# A three-helix minibinder against a Lachnospiraceae HPr domain

One leucine stood out on the target, an HPr domain-containing protein from Lachnospiraceae: all three helices of the starting 76-residue minibinder converged on it. Structures and changes in binding alike were computed, not measured in the lab.

Target sequence: MKERKIRLKTVQDAKDFVAKAVKCDFDIDVHFNSSFIIDGKSILGVLSLDLKNVLTIRYFGDNSDFETFLDLHDASRDSAA

Starting binder: SNMTRAEQLHAELLRILRDIASKKEISPAERRRYTRQLESIDRQLKRELGLADTAARRRAARRAIDKFLDYVARQQ

Predicted complex (target, then binder):
């Protein structure tokens, strides 16, 4: 339903992402490519992805703290540059 | 001392994943060994980052490990 593009530059960013994600009562999918989807609530999964690249976050639900975090790490404009 | 323990664990994780990705095939014994290594890294990361080691998080880690190992198998 919702799709967000983010970049997590550091291990701390990844930790903060997971900490916010686990508080959501809905599943959060992190896409590296069309065929490889990781559970956003897993620190191992999130850190297995190439943090240099833009990550696509997909979910169905609402959580203001999580969505504010996504806004702070937004990378949707990186492809326009 | 120039890197945090969490950063060292992250680098080790990426090294293991690159080693896995370099292989054309993974034997059942290799798969078990990689799984144990990755589960150990998961436990240590949670400890270093102050994330609770819950059954839900262990299940999520196992799913991620299986997905990565299955993804490599599909690239042959």
């Amino acid at each position: 339903m919702k799709e967000r593009k983010i970049r997590l530059k550091t291990v701390q960013d990844a930790k903060d992402f997971v900490a916010k994600a686990v508080k959501c009562d809905f599943d959060i999918d992190v896409h590296f490519n069309s065929s490889f989807i990781i559970d956003g609530k897993s620190i191992l999964g999130v850190l297995s992805l190439d943090l240099k690249n833009v990550l696509t976050i997909r979910y169905f639900g609402d959580n203001s703290d999580f969505e504010t975090f996504l806004d702070l790490h937004d990378a949707s404009r990186d492809s326009a540059a | 001392s120039n890197m945090t323990r969490a950063e060292q664990l992250h680098a080790e994780l990426l090294r293991i994943l690159r080693d896995i990705a370099s292989k054309k095939e993974i034997s059942p014994a290799e798969r078990r060994r990689y799984t144990r290594q990755l589960e150990s890294i998961d436990r240590q990361l949670k400890r270093e980052l102050g994330l609770a080691d819950t059954a839900a998080r262990r299940r999520a880690a196992r799913r991620a490990i299986d997905k990565f190992l299955d993804y490599v198998a599909r690239q042959q």

That leucine, the target's Leu44, formed a nonpolar patch with its helical neighbours Ile43 and Leu47. Binder helices 1 and 2 also reached the target's Val11, while helix 3 extended to the target strand carrying Phe36 and Asp39. Below, residues belong to the binder unless assigned to the target.

Each step made one or two swaps in the reference, meaning the best design so far. Swaps were carried forward only when they improved on it.

## Around the target's leucine patch

Step 1 tried His10Ser in helix 1, and recognition of the target was predicted to continue about unaltered. Histidine had rested against the target's Val11, Leu47 and Leu51 and hydrogen-bonded to that Leu47's backbone; serine only grazed the first two. Met3 gained the target's Val11 and Gln12, perhaps compensating, while Ala61 left the target's Leu44. The hydrogen bond appeared dispensable.

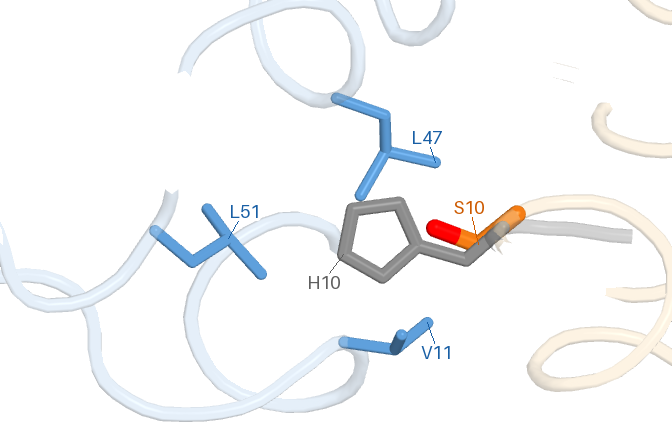
His10Ser, with the old side chain in gray, the new one in orange, and the target's Val11, Leu47 and Leu51 in blue. Here and below, any dashes link polar atoms that lie close in one sampled model; some don't hold up in repeat predictions, and the text doesn't count them.

For step 2, Leu13Ile in helix 1 with Ala60Asn in helix 3, predicted affinity fell. Isoleucine kept leucine's partners, the target's Leu44 and Leu47, but asparagine only brushed the target's Asp39 and Ser42, where alanine had sat snugly. Leu49 and Arg57 also lost the target's Val11 and Val22, respectively. Either swap could have loosened the fit.

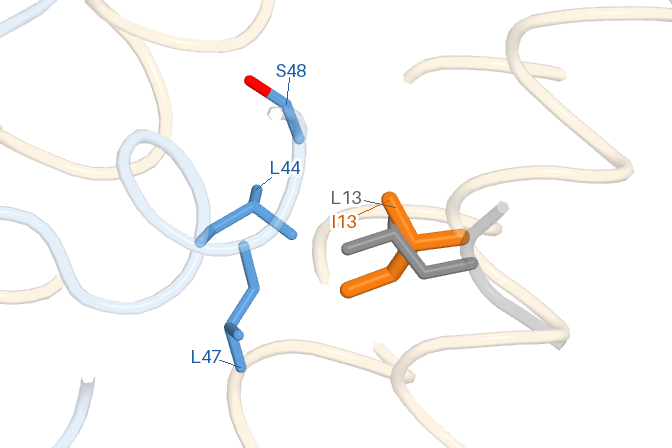
Leu13Ile beside the target's Leu44, Leu47 and Ser48.

After step 3, Leu17Ala in helix 1 and Tyr71Phe in helix 3, modelled binding was worse than the reference's. Alanine could not reach the target's Ser48 as leucine had, and Arg57 and Ala61 lost their packing. Phe71 met the target's Phe36 where tyrosine had lacked a steady partner, but this aromatic contact apparently did not offset the losses.

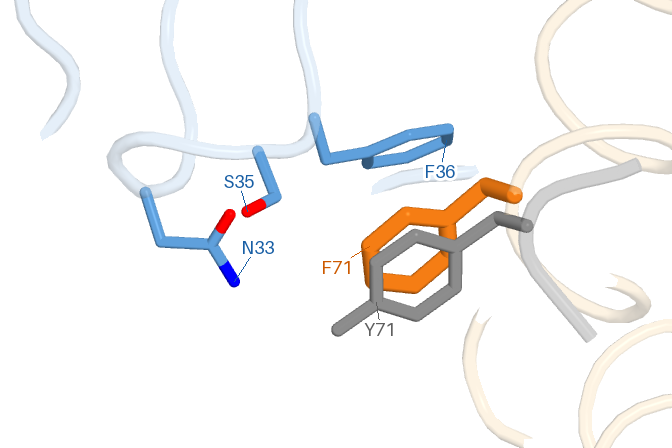
Tyr71Phe with the target's Asn33, Ser35 and Phe36.

Step 4 scored Ala61Asp, in helix 3, against the reference, and its predicted binding was judged equivalent. Aspartate kept alanine's contact with the target's Leu44 and added hydrogen bonds to the target's Ser42 and its backbone at Ile43 and Leu44. Lys46 also settled against the target's Ile43. The new bonds may only have repaid the cost of stripping water from a carboxylate, and Ala61 stayed.

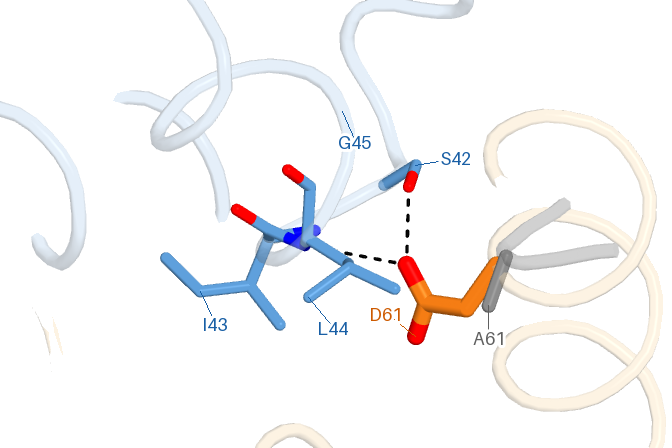
Ala61Asp near the target's Ser42, Ile43, Leu44 and Gly45.

Scoring step 5, Leu17Val with Lys46Glu in helix 2, suggested poorer binding in the model. The shorter valine scarcely reached the target's Ser48, while position 46 reversed its charge and still only skimmed the target's Ile43. Met3 and Tyr71 gained contacts, and Ala61 lost the target's Leu44. Shortening Leu17 was again a suspect, though not the only one.

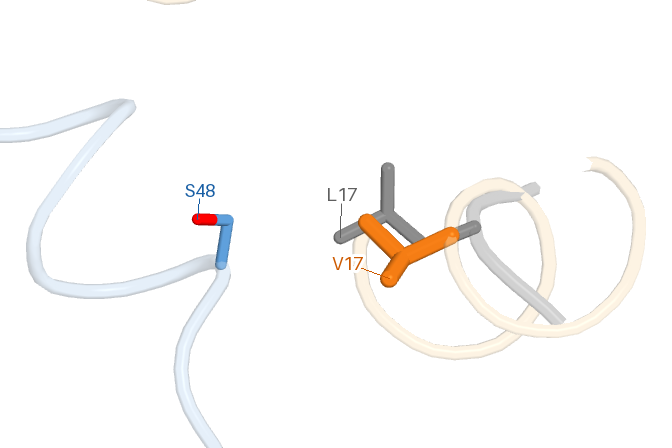
Leu17Val next to the target's Ser48.

With Leu14Gly in helix 1 and Asp42Thr in helix 2, step 6, recognition was expected to deteriorate sharply. Leu14 had lightly touched the target's Leu47 and Ser48, and Asp42 had lain against its Leu44. The variant could not be placed reliably, so its contacts were unknown. Flexible glycine and beta-branched threonine both suit helices poorly, and either might have disturbed the fold.

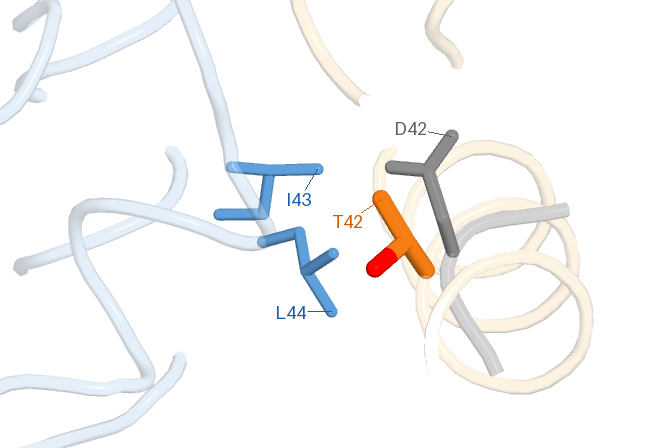
Asp42Thr by the target's Ile43 and Leu44, with the variant laid onto the earlier design's pose.

## The target's Ile43 and its surroundings

For step 7, Leu49Ile in helix 2 with Phe68Tyr in helix 3, predicted affinity rose. Isoleucine kept the target's Lys15 and Ile43 but released its Val11, and tyrosine preserved the ring contact with the target's Phe36. Leu45 gained the target's Ile43 as Leu51 left it, while Arg57 and Ala60 eased off the target's Val22 and Ser42, respectively. Helix 2 may have seated better, although neither swap could be credited alone. Both entered the reference.

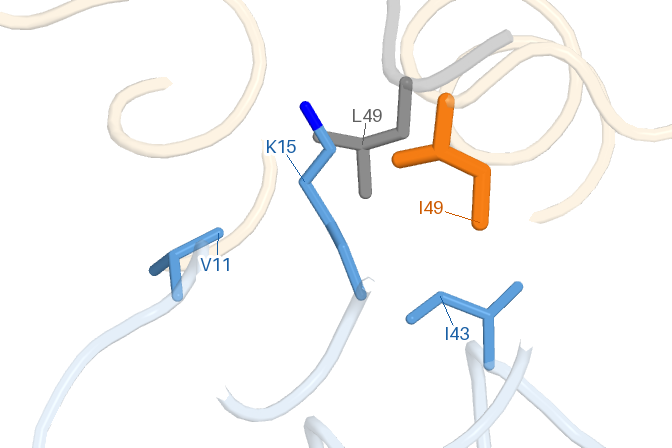
Leu49Ile among the target's Val11, Lys15 and Ile43.

Computed binding after step 8, Ile41Phe and Lys46Gly in helix 2, was far worse than that of the new reference. The old side chains had merely grazed the target's Leu44 and Ile43, respectively, and the new ones made no lasting contact, while Leu51 gained the target's Ala19 and Ile43. These changes hardly explained the drop. A crowding ring or a helix-loosening glycine might have harmed the binder itself.

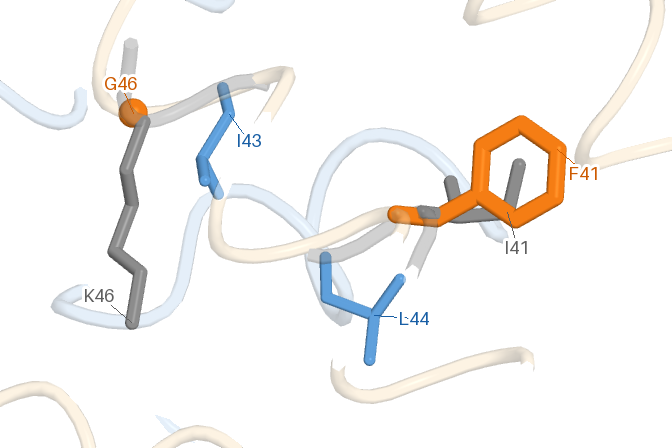
Ile41Phe and Lys46Gly with the target's Ile43 and Leu44.

Step 9 combined Ile49Phe with Tyr71Ala, and its predicted binding was judged worse. Phenylalanine, like isoleucine, met the target's Lys15 and Ile43. Alanine retained the target's Phe36 but lacked tyrosine's contact with its Ser35. Although Leu51, Arg57 and Ala60 regained packing, extra bulk at 49 or thinner coverage of the strand may have cost more.

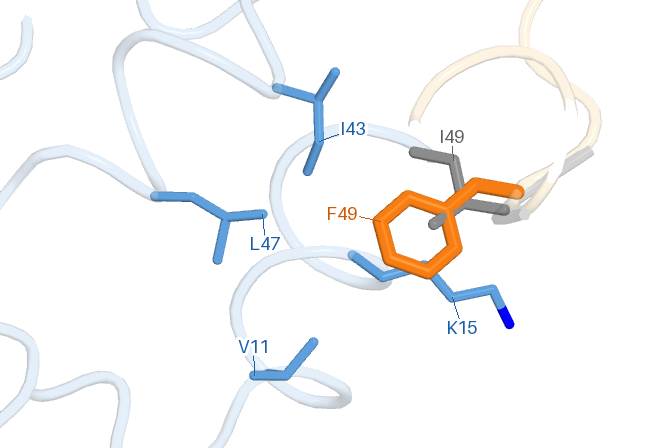
Ile49Phe amid the target's Val11, Lys15, Ile43 and Leu47.

## From the rim to the target's Leu47

Scoring step 10, Glu7Tyr in helix 1 with Arg74Gln in helix 3, pointed to poorer predicted binding. Tyrosine leaned on the target's Val11 as glutamate had, and glutamine gave up arginine's faint touch on the target's Ser35. The contacts offered little explanation, though each swap also removed a charge.

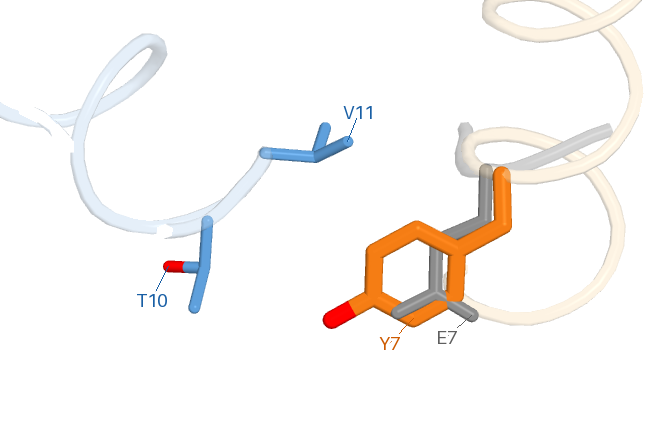
Glu7Tyr beside the target's Thr10 and Val11.

Step 11 introduced Leu13Pro, and recognition was predicted to deteriorate. Leucine had covered the target's Leu44 and Leu47, whereas proline just brushed the latter. Leu14, Leu17 and Leu38 found new contacts, but Glu7 and His10 left the target's Val11, and His10 lost its hydrogen bond. Proline lacks the amide hydrogen that a helix uses, so it probably distorted helix 1 as well as removing packing.

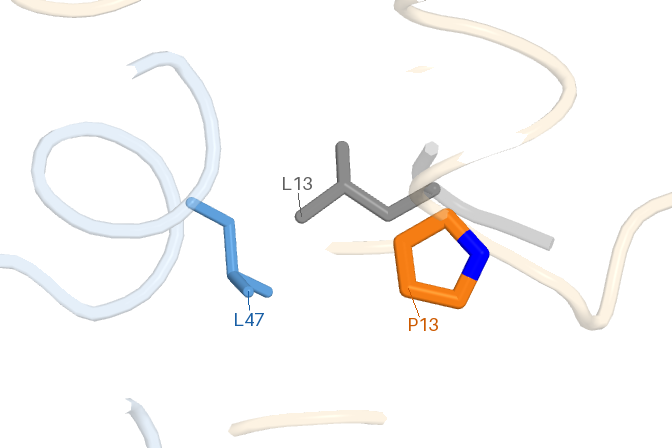
Leu13Pro near the target's Leu47, with the old binder laid onto the new pose.

For step 12, Leu45Asp in helix 2, computed affinity fell steeply. Leucine had spanned the target's Ile43 and Leu47; aspartate kept only the former, and Glu7 slipped off the target's Val11. The likely penalty was a charge pressed against hydrocarbon, which cannot replace the water a carboxylate gives up. The aspartate tolerated at position 61, by contrast, had found hydrogen-bond donors.

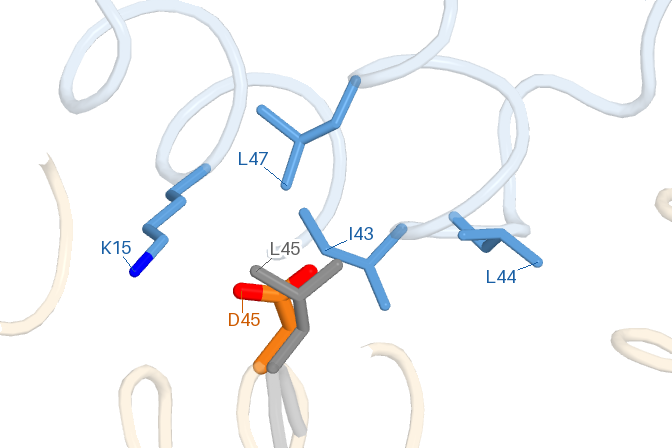
Leu45Asp facing the target's Lys15, Ile43, Leu44 and Leu47.

Modelled binding after step 13, His10Glu, was far worse than the reference's. Glutamate still lay against the target's Val11 and Leu47 but lost the target's Leu51 and the backbone hydrogen bond, while Arg74 gained a bond to the target's Ser35 backbone. Serine had shed the same interactions without evident harm in step 1, so negative charge beside nonpolar residues was the more plausible cause.

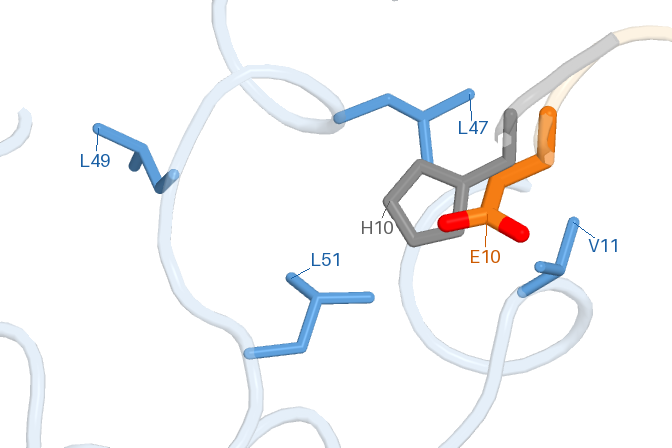
His10Glu with the target's Val11, Leu47, Leu49 and Leu51.

## The flanks of the central patch

Step 14 put Arg57Tyr, in helix 3, up against the reference, and its computed binding was judged worse. Tyrosine rested on the target's Val22, which arginine had only skimmed, and Leu51 gained the target's Ala19. The added packing did not explain the decline; arginine's charge or flexibility may have mattered.

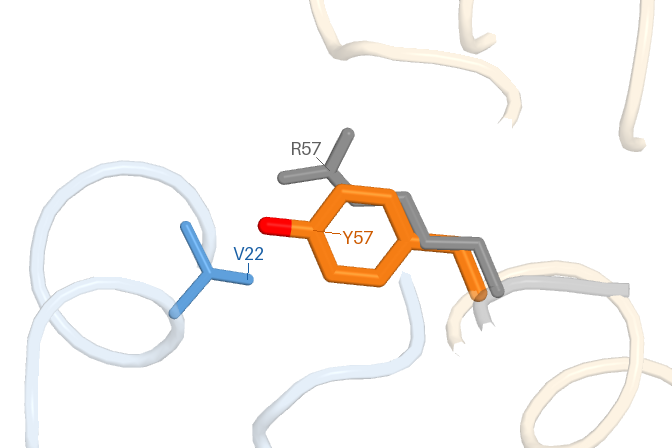
Arg57Tyr next to the target's Val22.

Scoring step 15, Leu38Ile in helix 2, suggested much poorer binding in the model. Isoleucine sat against the target's Leu44, which leucine had hardly reached, so lost contact was no explanation. Isoleucine branches closer to the backbone and may have strained the packing between the binder's helices, conservative though the swap looked.

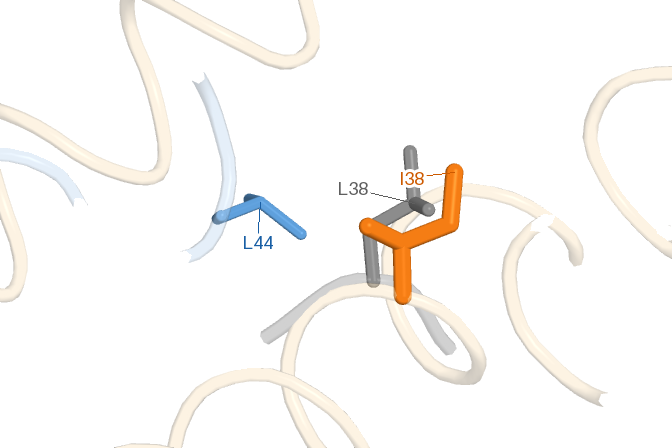
Leu38Ile beside the target's Leu44.

In step 16, with Ala52Pro in a loop and Lys67Ala in helix 3, recognition was expected to deteriorate. Position 52 had no steady target partner before or after. Lysine had hydrogen-bonded to the backbone of the target's Ile37, whereas alanine only brushed the target's Phe36. Losing this tie to the strand could have been responsible, as could stiffening the loop.

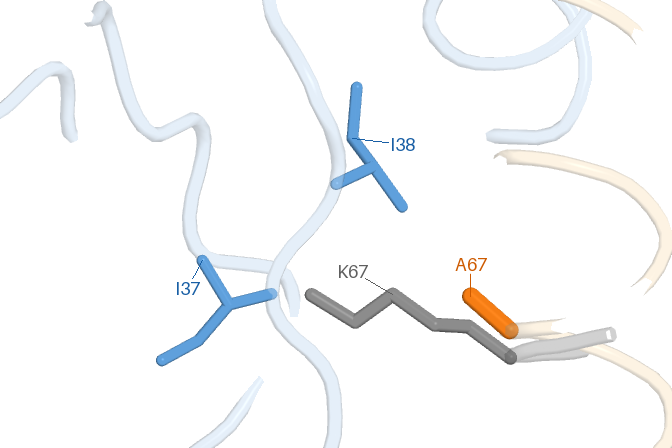
Lys67Ala by the target's Ile37 and Ile38.

For step 17, Leu17Ala with Ile41Phe, predicted affinity fell. Leucine's contact with the target's Ser48 vanished, as did isoleucine's light touch on its Leu44. Leu9 and Tyr68 gained packing, but His10 and Leu45 left the target's Leu47, and Leu13 left its Leu44, suggesting a less favorable seating. Both swaps had appeared in earlier setbacks, but neither had been tested alone.

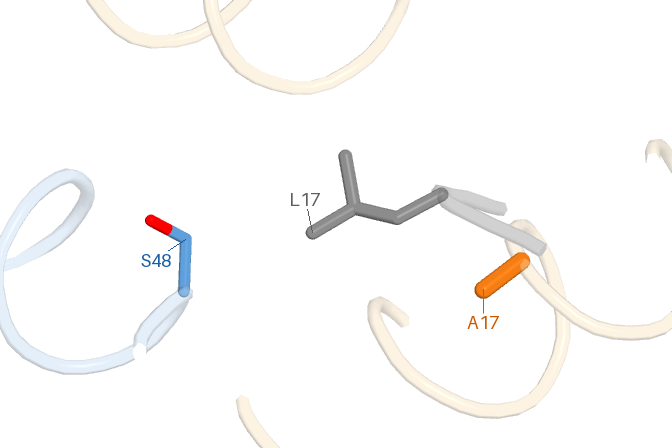
Leu17Ala near the target's Ser48.

## Around the target's Lys41 and Lys15

Computed binding after step 18, Ala60Leu, was better than the reference's. Alanine had by then only grazed the target's Asp39 and Ser42, whereas leucine reached far enough to lie against the target's Asp39 and Lys41. Charged residues have hydrocarbon stems, and leucine probably used that surface, which the polar asparagine of step 2 had scarcely engaged. Leu60 joined the reference.

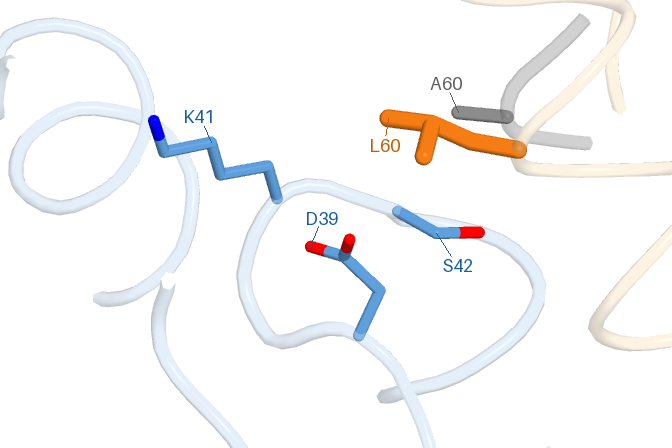
Ala60Leu with the target's Asp39, Lys41 and Ser42.

Step 19 paired Ala6Tyr in helix 1 with Leu69Phe in helix 3, and its predicted binding was judged better. Alanine had just brushed the target's Val11 and Lys15; tyrosine lay against both, hydrogen-bonded to their backbone and reached the target's Leu47. Position 69 had no steady target contact either way. Glu7 left the target's Val11, and His10 and Tyr71 lost hydrogen bonds to the target's Leu47 and Asn33, respectively. Tyr6 made the visible gains, but Phe69 could have contributed within the binder. Both were kept.

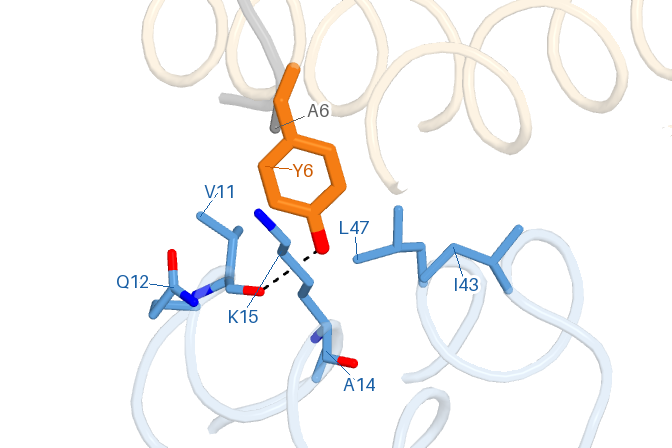
Ala6Tyr among the target's Val11, Gln12, Ala14, Lys15, Ile43 and Leu47.

## The whole interface

The best design carried Ala6Tyr, Leu49Ile, Ala60Leu, Phe68Tyr and Leu69Phe, and it was predicted to bind far better than the start, with a confidently modelled interface.

Final binder: SNMTRYEQLHAELLRILRDIASKKEISPAERRRYTRQLESIDRQLKREIGLADTAARRRLARRAIDKYFDYVARQQ

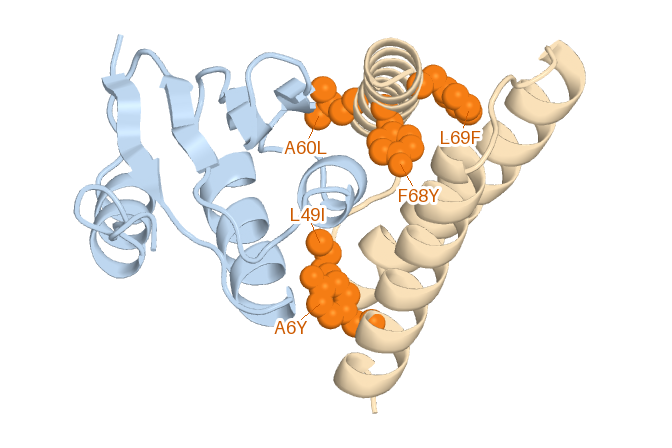
The final complex, with the target in pale blue, the binder in pale orange and side chains that differ from the start as orange spheres.

The predictions favored a largely nonpolar cover for the target's Ile43, Leu44 and Leu47, supplied by Leu13, Leu45, Ile49 and Ile65, with Asp42 alongside. Next to it, they preferred histidine or serine to glutamate at position 10, and apparently leucine's full reach at 17 toward the target's Ser48.

At the edges, they favored leucine at 60 against the target's Asp39 and Lys41, the only improvement isolated by a single swap. The preferred design also placed tyrosine at 6, offering both a ring and a hydroxyl to the target's Val11 and Lys15. It held the target's strand with the aromatic Tyr68 and Tyr71 on the target's Phe36, and with the long hydrogen-bond donors Lys67 and Arg74 on the target's backbone at Ile37 and Ser35.

The clearest things to avoid were acidic side chains at 10 and 45, isoleucine at 38, proline at 13 and tyrosine at 57. Paired swaps also cast doubt on glycine within the helices and phenylalanine at 41. Extra contacts alone were not enough: the predictions appeared to favor side chains that matched the local chemistry while leaving the three helices undisturbed.